Scientist: The target is a RiboL-PSP-HEPN domain-containing protein from Gammaproteobacteria, possibly just one domain of it.

Target sequence: MPLSRVKRSKIHRLKPVSTNFLHISQGVVTEDINKIQRGLYYVHLYSALEKTTNEIIERVLLIISSFKVKYEHYIAEFNTISLSAQMMSYKAAAKDKAWLKSHDLFTTMCSSEEAKINETFFAASLQNVWFDTIQNLLKCFGVPTFEDTDGSLKTALNEVVDNRNAVAHGRISAEVIGERHRFDVLRARTESVNDILDTLITKYEKYIMDLEFIKPQYRPLYASHLDKFTTPAQ

Starting minibinder: DDDDDDELTNILIKIIIKLIKLAKKAGMSDEELKEFRDAAYAILFDFSENDRDDDDFFYVVDEIIKILLSYLKKR

Colleague: All structures and binding effects here are computational predictions, with no experimental measurement behind them.

Scientist: Take F58→W, in the binder's third helix. F58 rests against target V17, F21, L40, Y41 and H44. Is this mutant predicted to improve on the starting design?

Colleague: Yes, it is an improvement. W58 trades target V17 for P16 and Q37 and keeps the rest, while binder A26 picks up target V29. The larger ring probably fills this mostly hydrophobic pocket more fully. This mutant becomes the parent sequence.

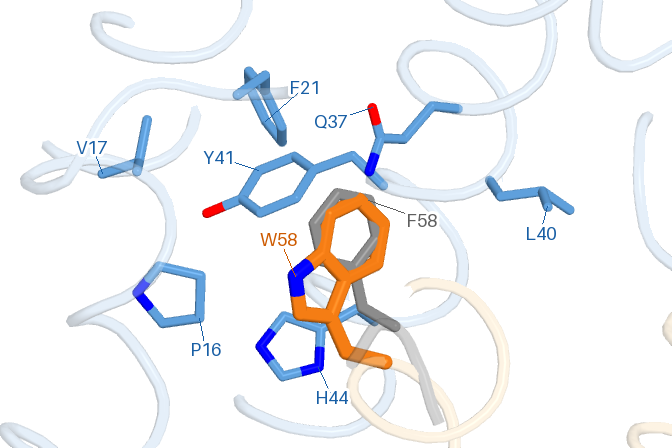
F58→W among target P16, V17, F21, Q37, L40, Y41 and H44, with the old side chain gray, the new one orange and target residues blue. Dashes in these pictures mark polar contacts in a single prediction; the description keeps to bonds found in a majority of the models.

Scientist: Binder K18, in the first helix, lies against target I36 and forms a salt bridge with E175. Would K18→L make predicted binding worse or better?

Colleague: Far worse, and no reliable pose emerges. Leucine cannot pair with E175, which suggests that the charge matters.

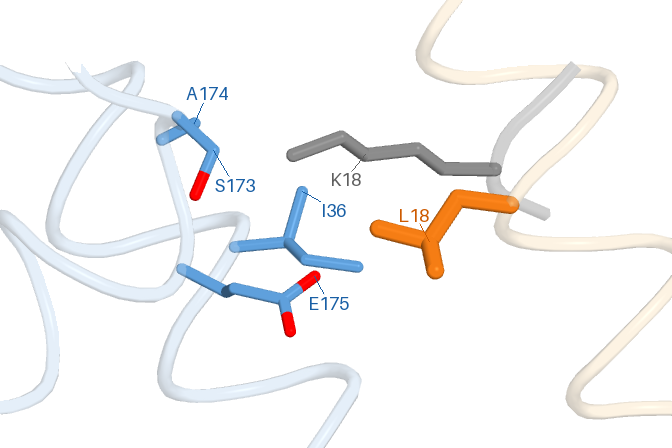
K18→L with target I36, S173, A174 and E175.

Scientist: D1, at the binder's tip, grazes target Q127. Is the D1→N mutant expected to bind less or more avidly than the parent sequence?

Colleague: About equally. N1 grazes Q127 too, so the charge seems to matter little there.

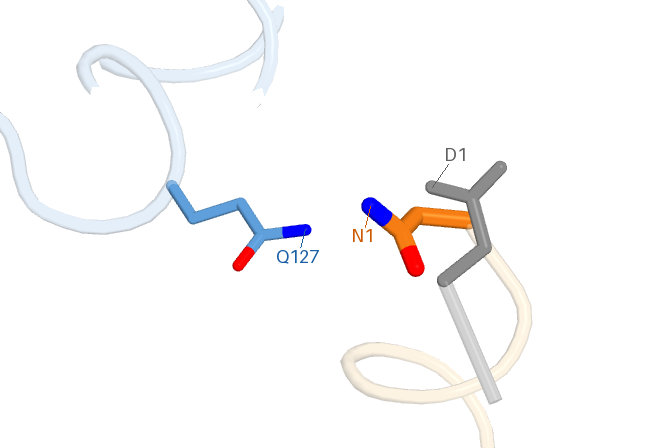
D1→N beside target Q127.

Scientist: Binder L22, in the first helix, leans on target D32. Does L22→R make the modelled binder stick better?

Colleague: No, predicted binding gets worse. Yet R22 forms salt bridges with target D32 and E175, binder L19 meets target I33, and binder D62 hydrogen-bonds to target Q37. Those gains don't explain the decline; perhaps exposed ion pairs cannot repay the loss of leucine's packing.

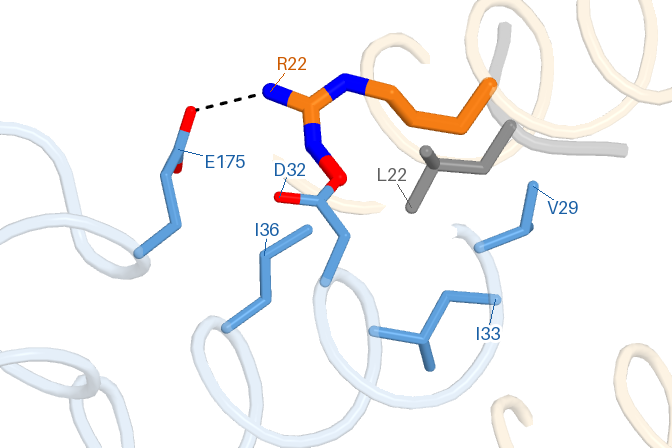
L22→R with target V29, D32, I33, I36 and E175.

Scientist: Binder D4, early in the first helix, sits near the like-charged target E50. How does D4→E alter predicted recognition?

Colleague: It is essentially unchanged. E4 makes a salt bridge with target R164 but remains near E50, so the repulsion presumably persists.

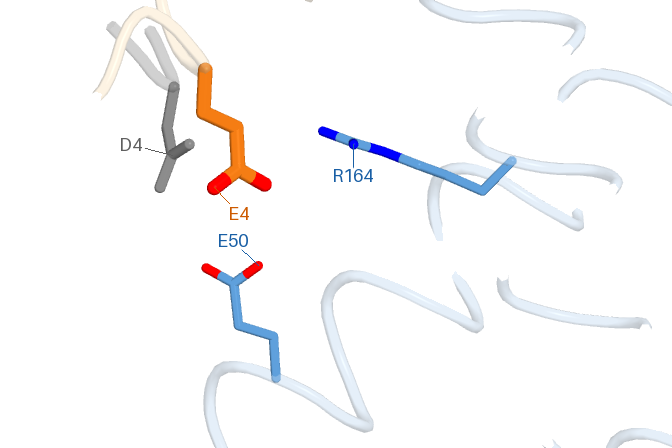
D4→E with target E50 and R164.

Scientist: L69, in the binder's third helix, only brushes target I33. Is L69→E a predicted improvement?

Colleague: No, a large step backward. E69 skims target H23 and I24, and binder D54 settles against target K51. Such light contacts hardly account for the drop, though leucine may help hold the binder's own helices together.

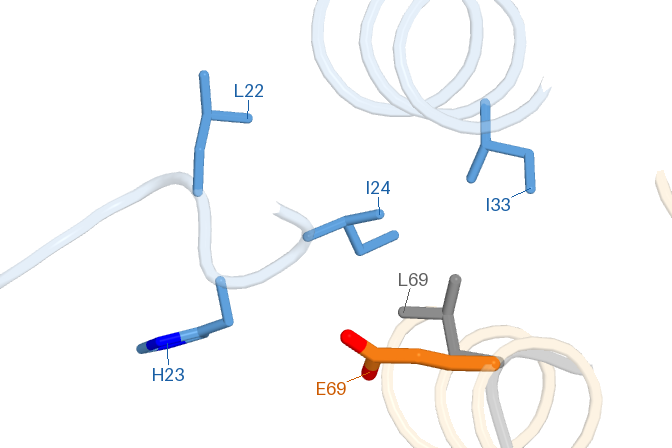
L69→E with target L22, H23, I24 and I33.

Scientist: Consider I11→F, D53→N and W58→M together. Binder I11 nestles against target V43 and A168, the binder's loop residue D53 pairs with target K51, and W58 occupies its pocket. Is predicted binding better or worse?

Colleague: Much worse, with no dependable pose. Crowding at position 11, a lost salt bridge or an underfilled pocket could each contribute, and this mutant cannot separate them.

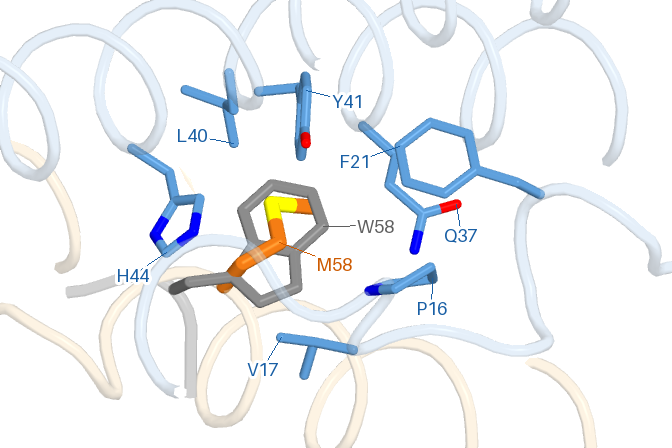
W58→M, one of the combined swaps, with target P16, V17, F21, Q37, L40, Y41 and H44.

Scientist: Back to binder K18, which touches target I36 and pairs with E175. Should the K18→E mutant bind less or more avidly?

Colleague: Less avidly, by prediction. E18 lies against target S173 and A174 and hydrogen-bonds to the backbone of A174 and E175, but faces E175's negative charge. Binder K14 and L22 gain contacts, while A26, D53 and D55 lose some. Both swaps at 18 remove the positive charge, the likely shared cost; the backbone bonds may soften the blow for glutamate.

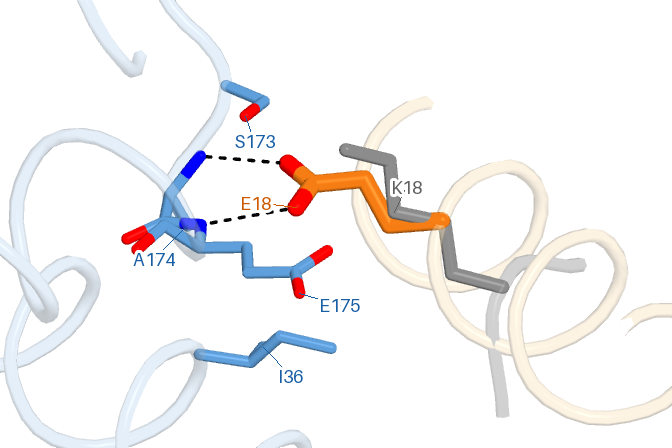
K18→E with target I36, S173, A174 and E175.

Scientist: D54, in the binder's third helix, is another acid near target E50. Does D54→S help the binder stick?

Colleague: Yes, predicted binding improves. S54 only lightly touches target S47 and K51, while binder D55 gains packing and a salt bridge with K51. A small neutral side chain probably relieves repulsion from E50. This mutant, carrying W58 and S54, is now the parent sequence.

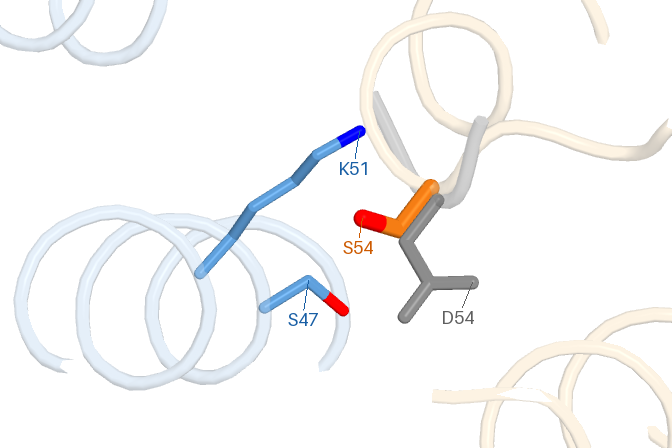
D54→S with target S47 and K51.

Scientist: K73, near the end of the binder's third helix, has no lasting target contact. How does K73→E affect predicted recognition?

Colleague: It stays about the same. E73 just skims target Q26, apparently too peripheral a spot for charge reversal to matter.

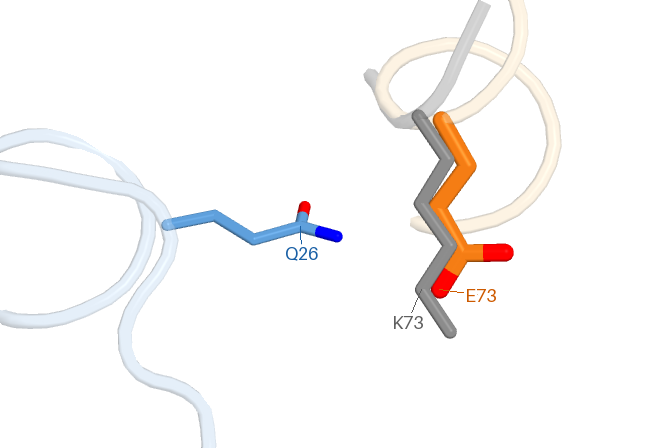
K73→E near target Q26.

Scientist: Binder I15, in the first helix, sits against target I36 and L40. Is I15→F predicted to beat the parent sequence?

Colleague: No, they are roughly equal. F15 keeps both contacts and binder W58 reaches target N20, though binder D55 loses its salt bridges to target R13 and K51. The hydrophobic patch seems to accommodate a ring without rewarding it.

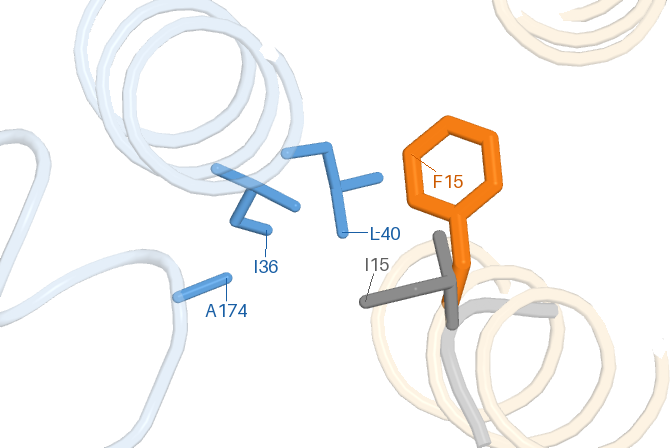
I15→F with target I36, L40 and A174.

Scientist: And would I15→V, shrinking that same isoleucine on target I36 and L40, make predicted binding worse or better?

Colleague: Neither. V15 retains only L40, while binder I65 and L69 pick up target L22. Position 15 appears tolerant of size among the hydrophobic residues tried.

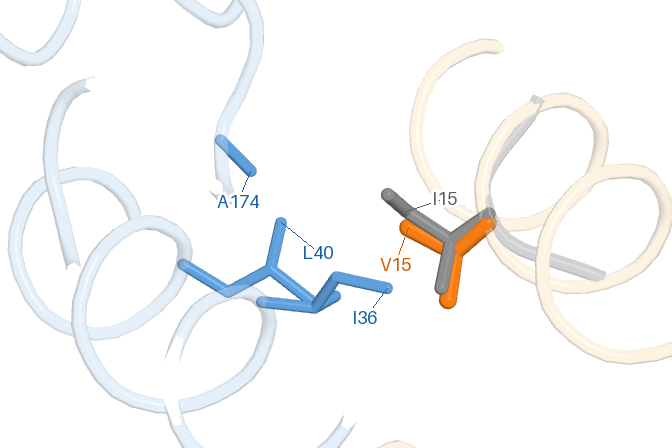
I15→V with target I36, L40 and A174.

Scientist: Take D1→E, L22→G and F57→Y together. In the parent sequence, D1 hydrogen-bonds to target Q127, L22 leans on target D32, and F57 contacts target V43 and H44. Is this mutant expected to bind less or more avidly?

Colleague: Far less avidly, and its placement is uncertain. Glycine removes packing and could loosen the first helix, while tyrosine's hydroxyl might fit poorly, but no single swap can be blamed.

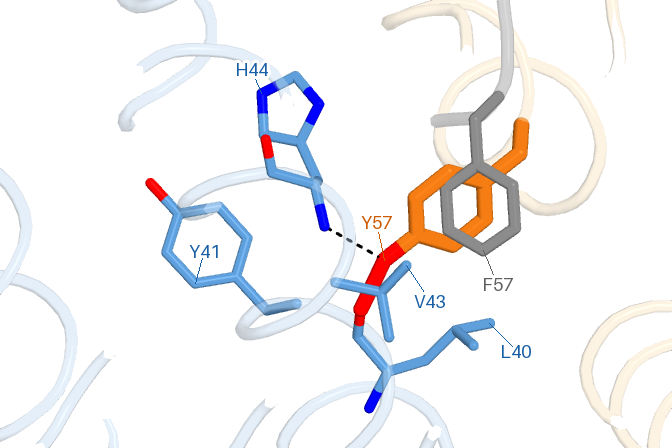
F57→Y, one of the combined swaps, with target L40, Y41, V43 and H44.

Scientist: Binder L19, in the first helix, makes glancing contact with target I33 and I36. Does L19→R improve predicted binding?

Colleague: No, it makes it far worse, leaving no trustworthy pose. A long, charged side chain may be hard to house beside those isoleucines, or may disturb the binder's core.

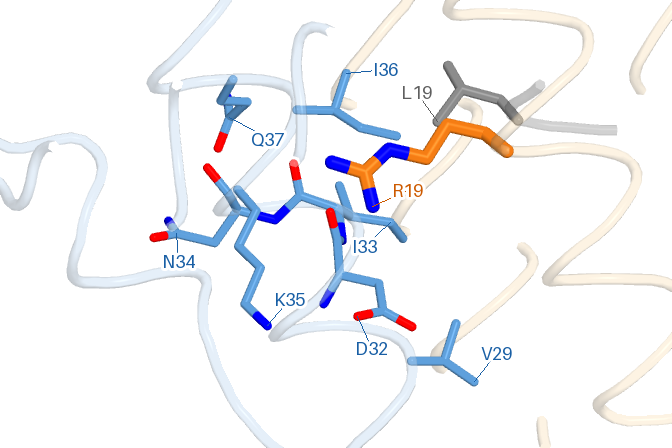
L19→R laid onto the parent sequence's pose, with target V29, D32, I33, N34, K35, I36 and Q37.

Scientist: How does D1→E alone alter predicted recognition, given binder D1's hydrogen bond to target Q127?

Colleague: It hardly changes. E1 has no persistent target contact, and binder L69 comes against target H23. That hydrogen bond looks dispensable, which points toward L22→G, F57→Y or both in the earlier combination.

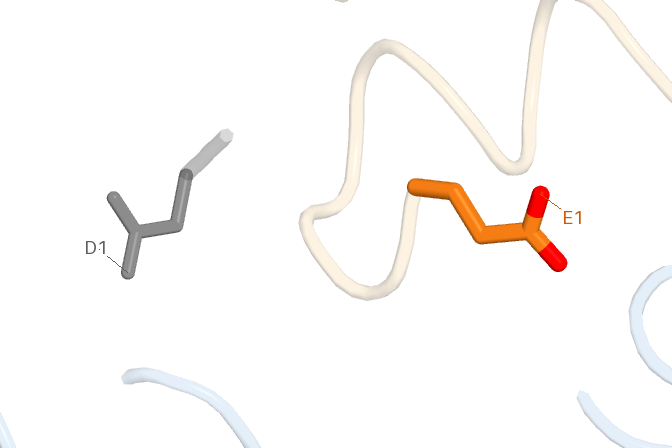
D1→E with the old binder laid onto the new pose and no target residue close enough to draw.

Scientist: Consider D4→R, K14→R and Y59→D together. Binder D4 now pairs with target R164 but is still near E50, K14 brushes target A168, and Y59 has no stable target contact. Is this mutant a predicted improvement?

Colleague: Yes, it improves on the parent sequence and replaces it. R4 forms a salt bridge with target E50 and hydrogen-bonds to Q127's backbone, although it sits near the like-charged R164. R14 hydrogen-bonds to the backbone of target V167 and A168, while D59 makes no steady contact. Either arginine could plausibly help, but the swaps came together, so none can claim the credit.

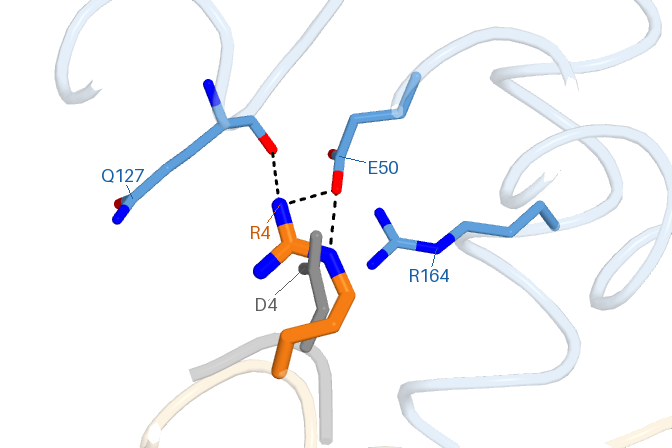
D4→R, one of the combined swaps, with target E50, Q127 and R164.

Scientist: Which design comes out best overall?

Colleague: That one, carrying D4→R, K14→R, D54→S, F58→W and Y59→D. It is predicted to bind far better than the starting design, with a confidently modelled interface.

Final sequence: DDDRDDELTNILIRIIIKLIKLAKKAGMSDEELKEFRDAAYAILFDFSENDRDSDDFWDVVDEIIKILLSYLKKR

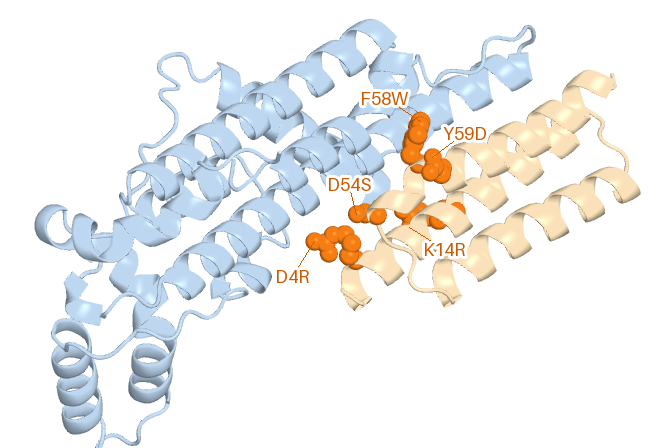
The final complex, with the target pale blue, the binder pale orange and side chains that differ from the start as orange spheres.

Scientist: What does this target want from a binder?

Colleague: The predictions favor a hydrophobic center, with a large aromatic at binder position 58, tryptophan over phenylalanine, in the pocket lined by target F21, L40, Y41 and H44. Around it, binder I11, F57, V61 and I65 cover target V43, L40 and I33, and position 15 accepts hydrophobic side chains of several sizes.

At the rim, they favor a positive charge at binder position 18 for target E175 and a small neutral residue at 54, near target E50. The best design also has arginines at 4 and 14, though neither is tested alone, and acids at 7, 53 and 55 that pair with target R164, K51 and R13. Binder positions 1 and 73 look forgiving.

The predictions argue against crowding target E50 with acids, giving up binder K18, or replacing the binder's leucines at 19, 22 and 69 with charged residues, even where a new salt bridge forms.